Substitutions in a minibinder against the TnpV protein

The target was the TnpV protein from Actinomycetes, possibly a single domain of it: MSPQTSNEVDPKMKYASMASRYWATYLPSRLETIPVPERRAFFEDLGQQVAEMVDYLAADNLRASSRPHDPPDLTRRRATMARMRAEEEALAELVYLPKERGTLSRETPTTLTSE

The starting minibinder had this sequence: MKISVREAMKEMKKFMQEGLLTPFIAMKLLKNRLKADKEGKVNAEALIKGFTPKEREAVESNEELREFLKRFDE

Computed backbone of the complex, before any changes:
Amino acid sequence: MSPQTSNEVDPKMKYASMASRYWATYLPSRLETIPVPERRAFFEDLGQQVAEMVDYLAADNLRASSRPHDPPDLTRRRATMARMRAEEEALAELVYLPKERGTLSRETPTTLTSE
Amino acid sequence: MKISVREAMKEMKKFMQEGLLTPFIAMKLLKNRLKADKEGKVNAEALIKGFTPKEREAVESNEELREFLKRFDE
Repeated sequence: MSPQTSNEVDPKMKYASMASRYWATYLPSRLETIPVPERRAFFEDLGQQVAEMVDYLAADNLRASSRPHDPPDLTRRRATMARMRAEEEALAELVYLPKERGTLSRETPTTLTSE
Repeated sequence: MKISVREAMKEMKKFMQEGLLTPFIAMKLLKNRLKADKEGKVNAEALIKGFTPKEREAVESNEELREFLKRFDE
């Protein structure tokens, strides 16, 4: 039986995929500290943490940018932008850790190896 | 004064870079930080809630990590 899925990408799984790809390319020493059988669960947990942090930061960003007389369309656009900025911040701090020595010339698969 | 969620996130990244935290412990600390923030009770004990004795020792035996935890008690 296949699970019922929507057309929407699960944020947890999106961030997990991004993290595992980046860590495999640029953070091999950190990846090696994680036992192979535990890696899927680790990156799914990391992806969940990124998603929760994005929610937290987005709410904080929106609170800082809210204005009392905004029409509904502008409020919706502010919320979208607040989430985008929150996503960039959470990924930068939790996923995109500094590249390890010997990996600085590498590129992520999405930029170098597209077919 | 208590450090913000953003500052805590940056410090945990720094500790991972320095090898003072494993990725597993850093994620548990961050999860607890967010939960404590939602509950409105942020303190050092909340940050290590649910840690095993080994995990508590790993964090409490290191001076930099002890000082970090103290920042949540202000």

Every structure and binding effect described here was computed, and none was measured.

The first design examined R6N. Binder Arg6, on helix 1, lay against target Leu57 and Glu89, formed salt bridges with Asp60 and Glu89, and hydrogen-bonded to Asn61. Predicted binding was greatly diminished relative to the starting sequence, which served as the reference. The variant could not be placed confidently on the target, probably because a short, neutral asparagine cannot pair with those carboxylates as arginine does.

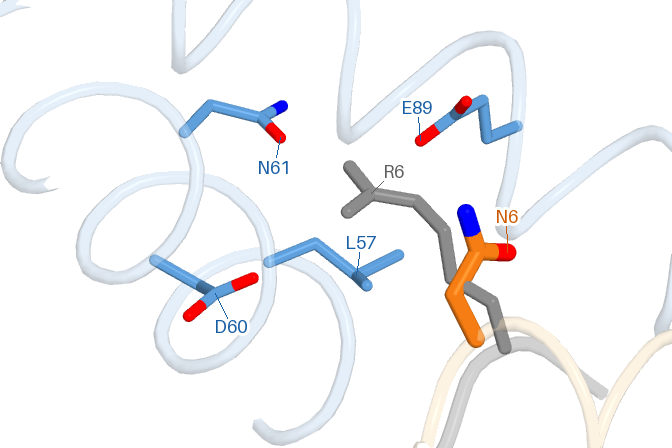
R6N, with the old side chain in gray, the new one in orange, and target Leu57, Asp60, Asn61 and Glu89 in blue. These views use one predicted model apiece and draw its polar contacts as dashes; some don't hold up in repeat predictions, and the text doesn't count them.

R6F exchanged the same arginine, with its links to target Asp60, Asn61 and Glu89, for an aromatic residue. The model said this weakened the interface severely. No reliable binding arrangement emerged, suggesting that bulk and hydrophobicity cannot stand in for charge at this acidic patch.

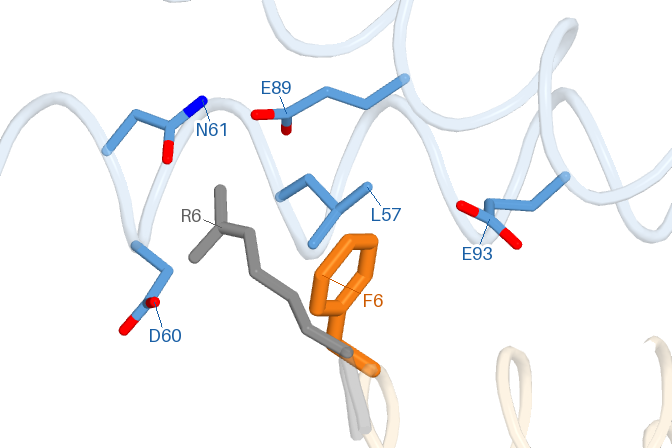
R6F with target Leu57, Asp60, Asn61, Glu89 and Glu93.

R6K put a different cation where the arginine had bridged target Asp60 and Glu89. The prediction was a worse binder. Lys6 kept the Leu57 contact and the Glu89 salt bridge but lost Asp60 and Asn61. Its compact amine apparently could not span the partners reached by a broad guanidinium group.

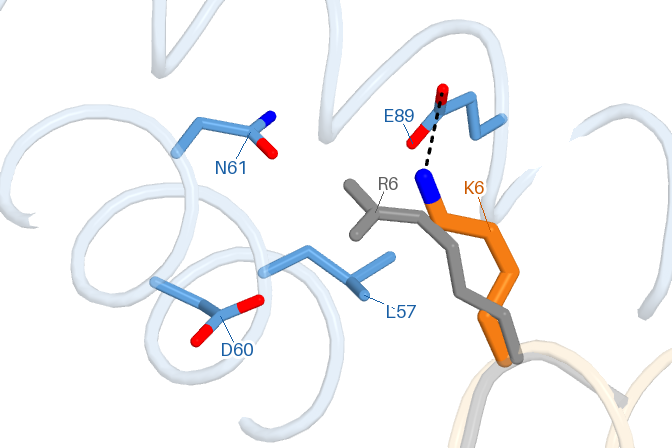
R6K with target Leu57, Asp60, Asn61 and Glu89.

K10R/M27L changed two binder helices. Lys10, on helix 1, only grazed target Glu93, while Met27, on helix 2, rested on target Phe42 and Leu46 and made a backbone hydrogen bond to Gln49. Swapped into the reference, the pair boosted predicted binding, and this design became the new reference. Arg10 formed a salt bridge with target Glu89, and Leu27 fitted against Phe42, Asp45, Leu46 and Gln49. Binder Lys13 also gained a salt bridge to target Glu93, and binder Phe24 reached target Pro35. Better charge pairing and closer packing may both have helped, but neither substitution was tested alone.

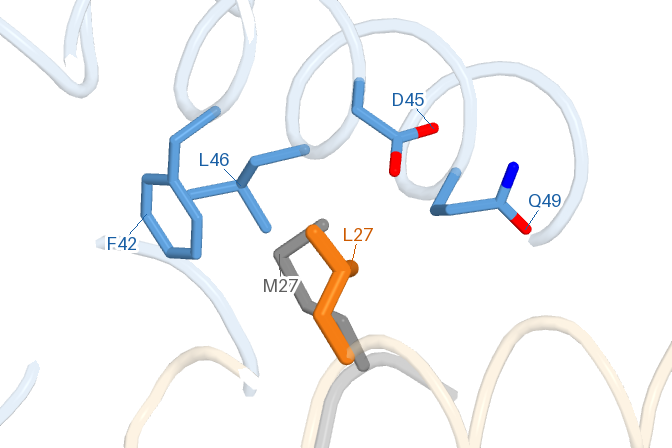
M27L with target Phe42, Asp45, Leu46 and Gln49.

On this new background, R6P was examined, replacing the arginine that still held target Asp60, Asn61 and Glu89. Computed binding fell sharply. Pro6 made only glancing contact with target Leu57 and Glu89. The missing polar interactions are the likely cause, and proline may also have disturbed helix 1.

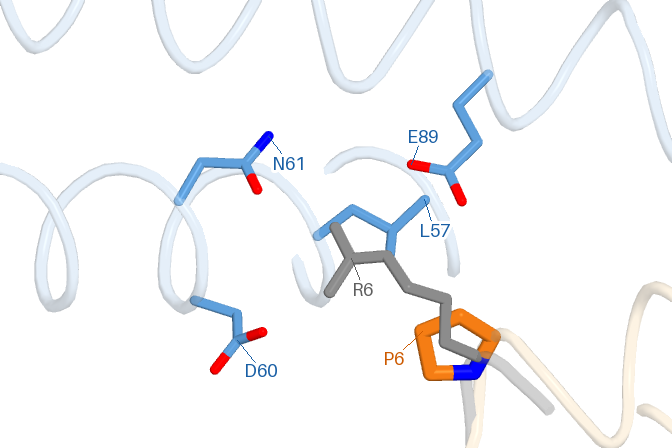
R6P with target Leu57, Asp60, Asn61 and Glu89.

K41V altered a binder loop lysine that had no persistent contact with the target. The model said the interface stayed about as strong, and the substitution was not kept. Val41 found no lasting partner either, as expected for a position outside the binding surface.

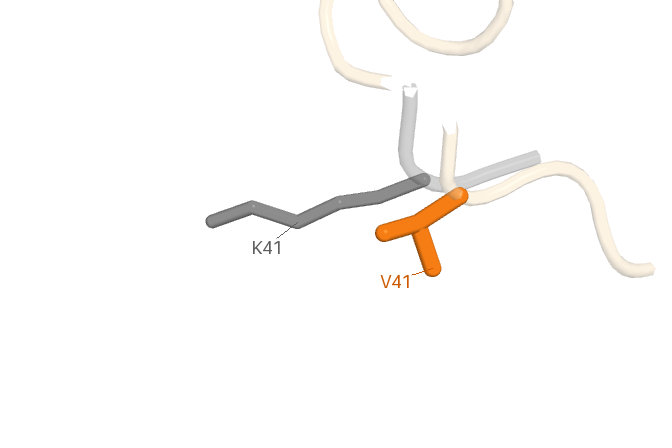
K41V, with no target residue near enough to be drawn.

R6E reversed the charge of the binder residue paired with target Asp60 and Glu89. The result was a much worse predicted binder, with no trustworthy placement on the target. A glutamate here would forfeit the salt bridges and probably repel the former partners as well.

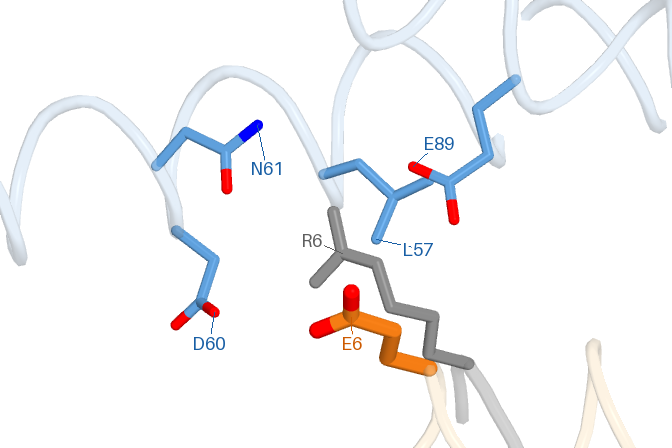
R6E with target Leu57, Asp60, Asn61 and Glu89.

R6K/L34R combined lysine at the acidic patch with a change to binder Leu34, which lay on helix 2 against target Glu52, Met53 and Tyr56. Introduced into the reference, the pair badly impaired modelled binding. Lys6 retained target Leu57, Asn61 and Glu89 but not Asp60. Arg34 made a salt bridge to Glu52 while giving up Met53 and Tyr56. Binder Met9 and Arg10 also lost their hold on target Glu89, and binder Lys13 its bridge to Glu93. The drop exceeded that for R6K alone, suggesting that the new ion pair was poor compensation for leucine's hydrophobic packing.

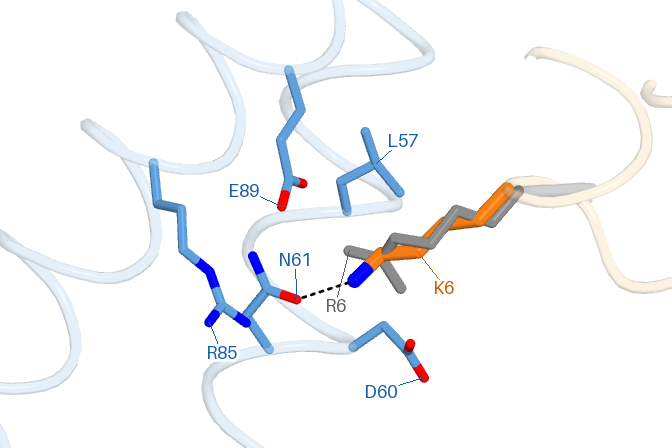
R6K with target Leu57, Asp60, Asn61, Arg85 and Glu89.

The next design examined R6K/F24T. Besides the arginine at the acidic patch, it replaced binder Phe24, whose ring extended from helix 2 to target Ile34, Pro35, Glu38 and Phe42. Predicted binding was diminished. Lys6 held only Leu57 and Glu89, Thr24 scarcely reached Phe42, and binder Met9 and Arg10 again lost their interactions with Glu89. Threonine seems too small to cover that surface, although its cost cannot be separated from that of R6K.

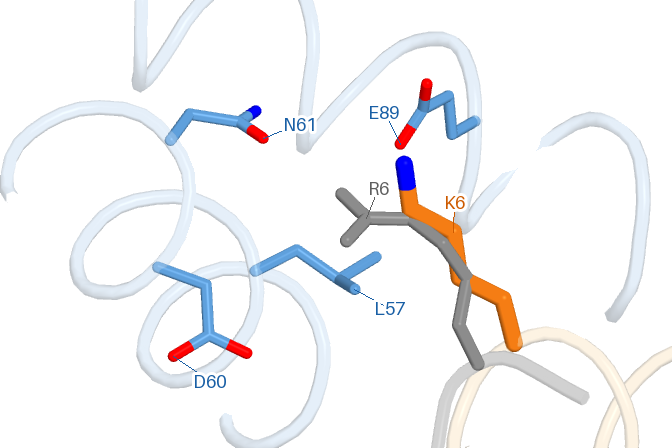
R6K, from R6K/F24T, with target Leu57, Asp60, Asn61 and Glu89.

L27R replaced the binder leucine seated among target Phe42, Asp45, Leu46 and Gln49. According to the model, it weakened the interface. Arg27 kept those neighbours and added hydrogen bonds to the Phe42 backbone and, through its own backbone, to Gln49. However, binder Phe24 came away from target Ile34 and Pro35, and binder Lys13 lost its Glu93 salt bridge. Accommodating a long, charged residue at this partly hydrophobic site may have shifted the surrounding interface.

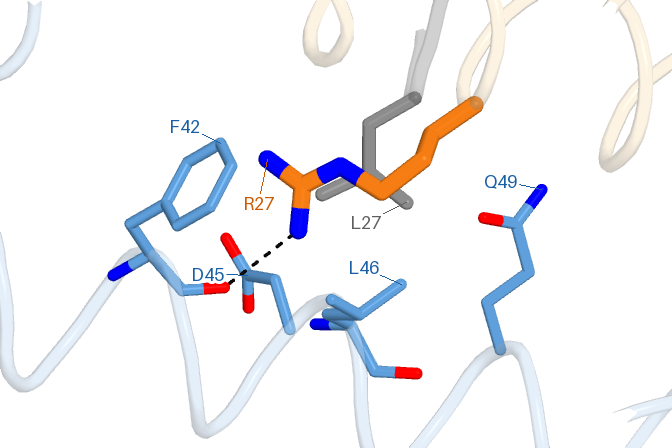
L27R with target Phe42, Asp45, Leu46 and Gln49.

M16D/Q17W changed adjacent residues on binder helix 1. Met16 touched target Leu97 and hydrogen-bonded through its backbone to target Arg30, while Gln17 rested on target Pro98. The prediction was a far worse binder, and the complex could not be modelled with confidence. A short carboxylate beside Leu97 or a bulky indole against Pro98 could be responsible, but neither was isolated.

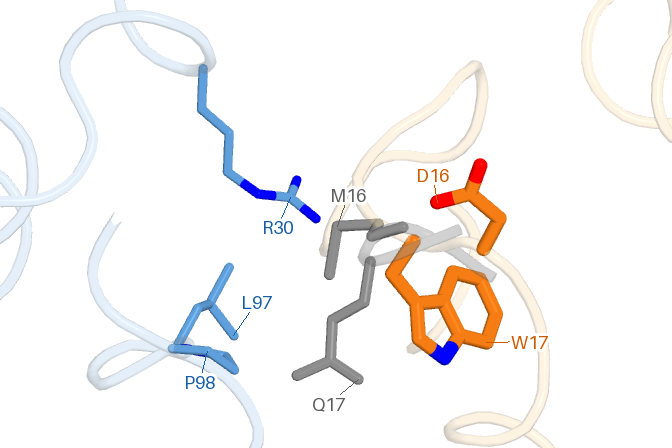
M16D/Q17W with target Arg30, Leu97 and Pro98.

R6N then returned, again replacing the arginine that bridged target Asp60 and Glu89. Placed in the K10R/M27L reference, it greatly impaired predicted binding and once more left no dependable pose. Binder Arg10, despite its own access to Glu89, apparently could not cover for Arg6.

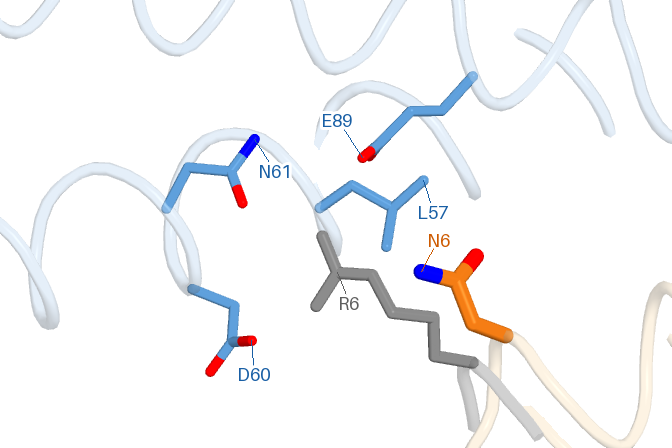
R6N on the K10R/M27L background, with target Leu57, Asp60, Asn61 and Glu89.

R6K was also re-examined alone, at the site contacting target Leu57, Asp60, Asn61 and Glu89. Computed binding was reduced. Lys6 lay against Leu57 and Glu89, this time without a salt bridge. On both backgrounds lysine was the least damaging replacement, which suggests that positive charge supplies part of what is needed and arginine's geometry the rest.

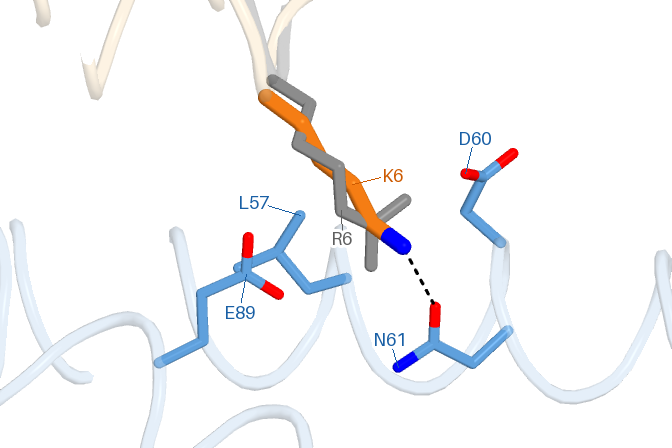
R6K on the K10R/M27L background, with target Leu57, Asp60, Asn61 and Glu89.

R6E/K31S joined the charge reversal at the acidic patch to a shortening of binder Lys31, which reached from helix 2 to target Gln49 and formed a salt bridge with Asp45. The model said the interface was much weaker, and it offered no convincing complex. Since R6E had done the same alone, little can be inferred about Ser31.

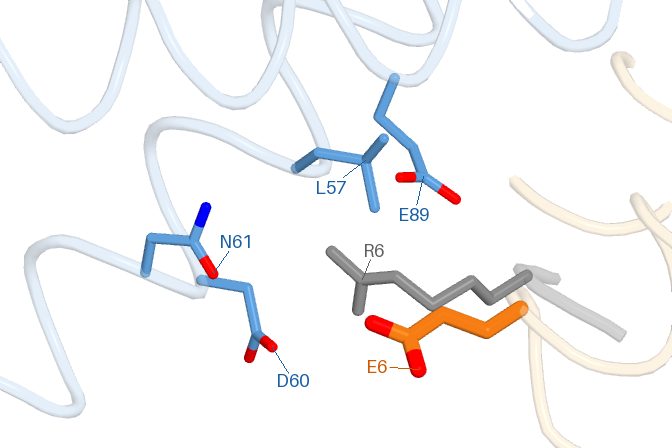
R6E, from R6E/K31S, with target Leu57, Asp60, Asn61 and Glu89.

K31R changed only the binder lysine lying against target Asp45 and Gln49. It gave a worse predicted binder. Arg31 still formed the Asp45 salt bridge and touched Gln49, so the contacts do not readily explain the loss.

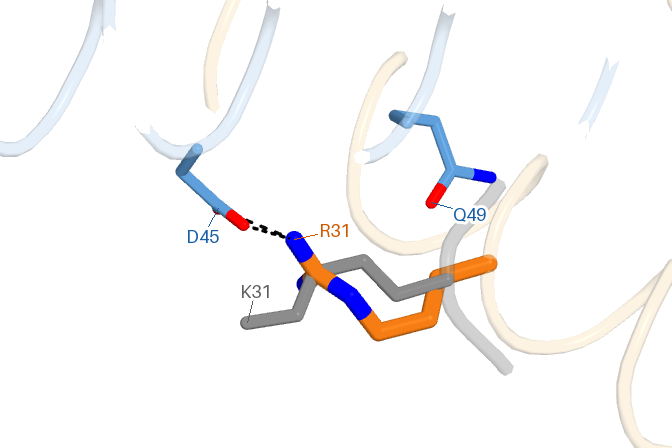
K31R with target Asp45 and Gln49.

P23I replaced binder Pro23, which sat early in helix 2 against target Trp23 and Phe42. Swapped into the reference, it impaired modelled binding. Ile23 touched the same aromatic residues, but packing was lost between binder Phe24 and target Pro35, binder Leu27 and target Asp45, and binder Leu30 and target Met53. Leu27 did gain a backbone hydrogen bond to target Gln49. The compact proline may help seat the whole helix.

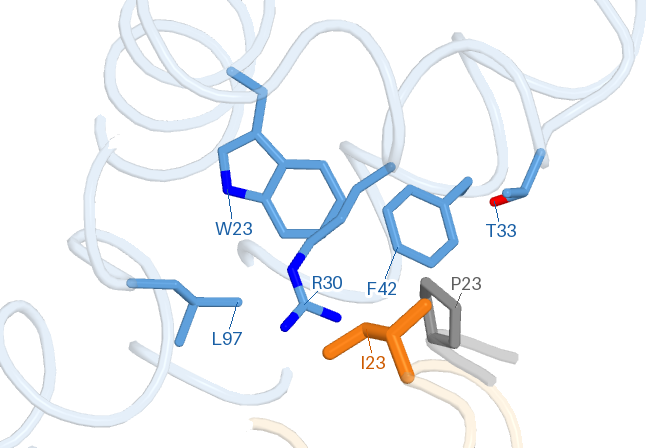
P23I with target Trp23, Arg30, Thr33, Phe42 and Leu97.

M9L/R10H was examined next. On helix 1, binder Met9 lay among target Met53, Glu89, Glu93 and Leu94, and binder Arg10 formed a salt bridge with Glu89. Predicted binding was diminished. Leu9 kept Met53, Glu93 and Leu94 but no longer reached Glu89, His10 only brushed Glu93, and binder Lys13 lost its Glu93 salt bridge. A shorter hydrophobic residue and a mostly neutral histidine probably loosened the helix's grip on these glutamates, though the loss cannot be assigned to either alone.

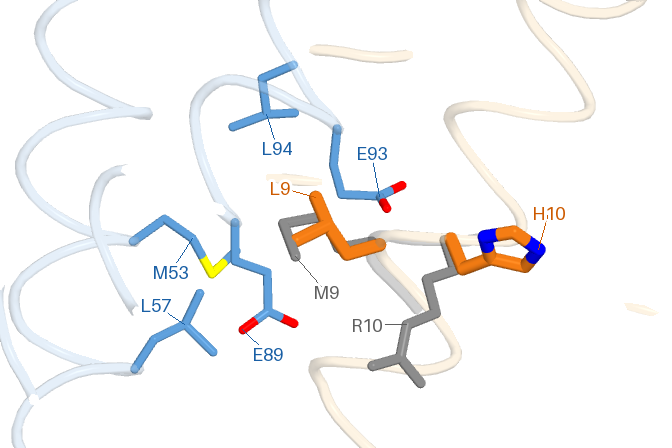
M9L/R10H with target Met53, Leu57, Glu89, Glu93 and Leu94.

P23I/K31T altered both the binder proline beside target Trp23 and Phe42 and the binder lysine paired with target Asp45. The model said the pair weakened the interface. Ile23 contacted target Trp23, Arg30 and Phe42, while Thr31 hydrogen-bonded to Gln49 and left Asp45 without its salt bridge. Binder Phe24 and Leu27 again lost target Pro35 and Asp45, respectively, consistent with isoleucine shifting helix 2. Threonine offered no evident rescue.

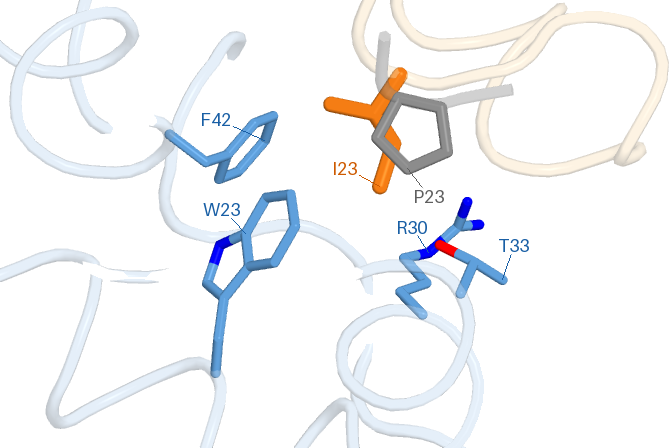
P23I, from P23I/K31T, with target Trp23, Arg30, Thr33 and Phe42.

M16Q replaced the methionine on binder helix 1 that touched target Leu97 and hydrogen-bonded through its backbone to target Arg30. Swapped into the reference, it greatly boosted predicted binding, and the substitution was kept. Gln16 stayed against Leu97, and its side chain now lay along Arg30 and hydrogen-bonded to it. The backbone of binder Leu21, in the nearby loop, also gained a hydrogen bond to Arg30, and binder Pro23 reached target Ile34, although binder Lys13 lost its salt bridge to target Glu93. Glutamine probably suits this site because it has roughly methionine's reach but ends in an amide that can accept a hydrogen bond from arginine. The aspartate tried earlier alongside Q17W was shorter and charged, and may have been unable to satisfy both neighbours.

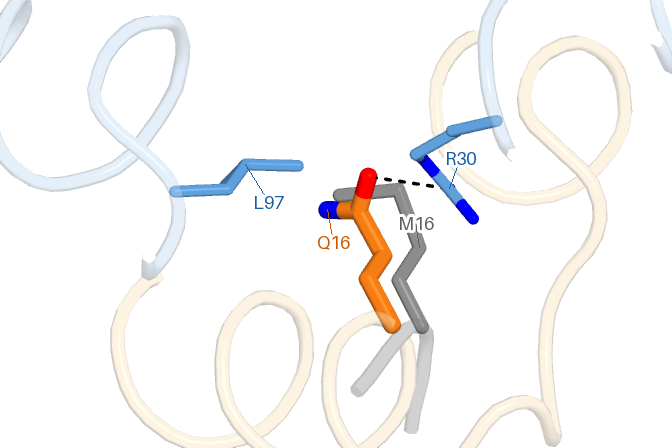
M16Q with target Arg30 and Leu97.

The best design overall was K10R/M16Q/M27L, which had a confidently modelled interface and was predicted to bind far better than the starting minibinder. Its sequence was: MKISVREAMREMKKFQQEGLLTPFIALKLLKNRLKADKEGKVNAEALIKGFTPKEREAVESNEELREFLKRFDE

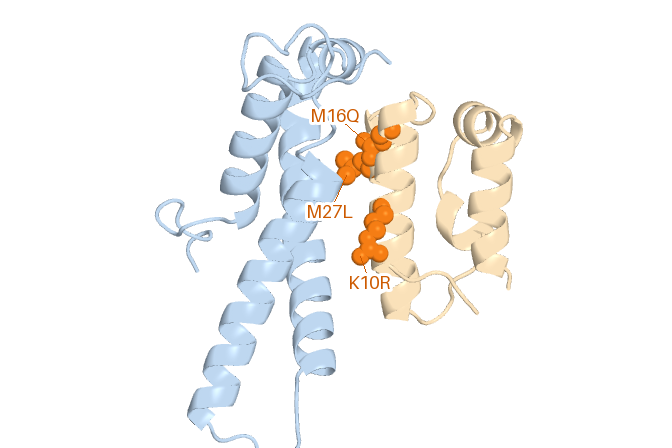
The whole final complex, with the target in pale blue, the binder in pale orange, and the side chains changed by K10R/M16Q/M27L as orange spheres.

For this target, the predictions most clearly favored arginine at binder position 6, where it could engage target Asp60, Asn61 and Glu89 together. Lysine was only a partial substitute, and asparagine, phenylalanine, proline and glutamate were all very costly. They also favored glutamine at position 16, long enough to touch target Leu97 and polar enough to bond with target Arg30. Between these sites, binder Met9 and Arg10 were preferred beside target Glu89, though that evidence came only from paired substitutions.

Along helix 2, the predictions favored proline at position 23 against target Trp23 and Phe42, leucine rather than arginine at position 27 beside target Phe42 and Leu46, and lysine rather than arginine at position 31 facing target Asp45. With less certainty, they supported a large hydrophobic ring at position 24 and leucine at position 34 against target Met53 and Tyr56. Changing loop position 41, away from the interface, made little difference. The changes to avoid were those that removed Arg6 or put charged side chains into the hydrophobic sites, where a new hydrogen bond or salt bridge did not appear to repay the lost packing.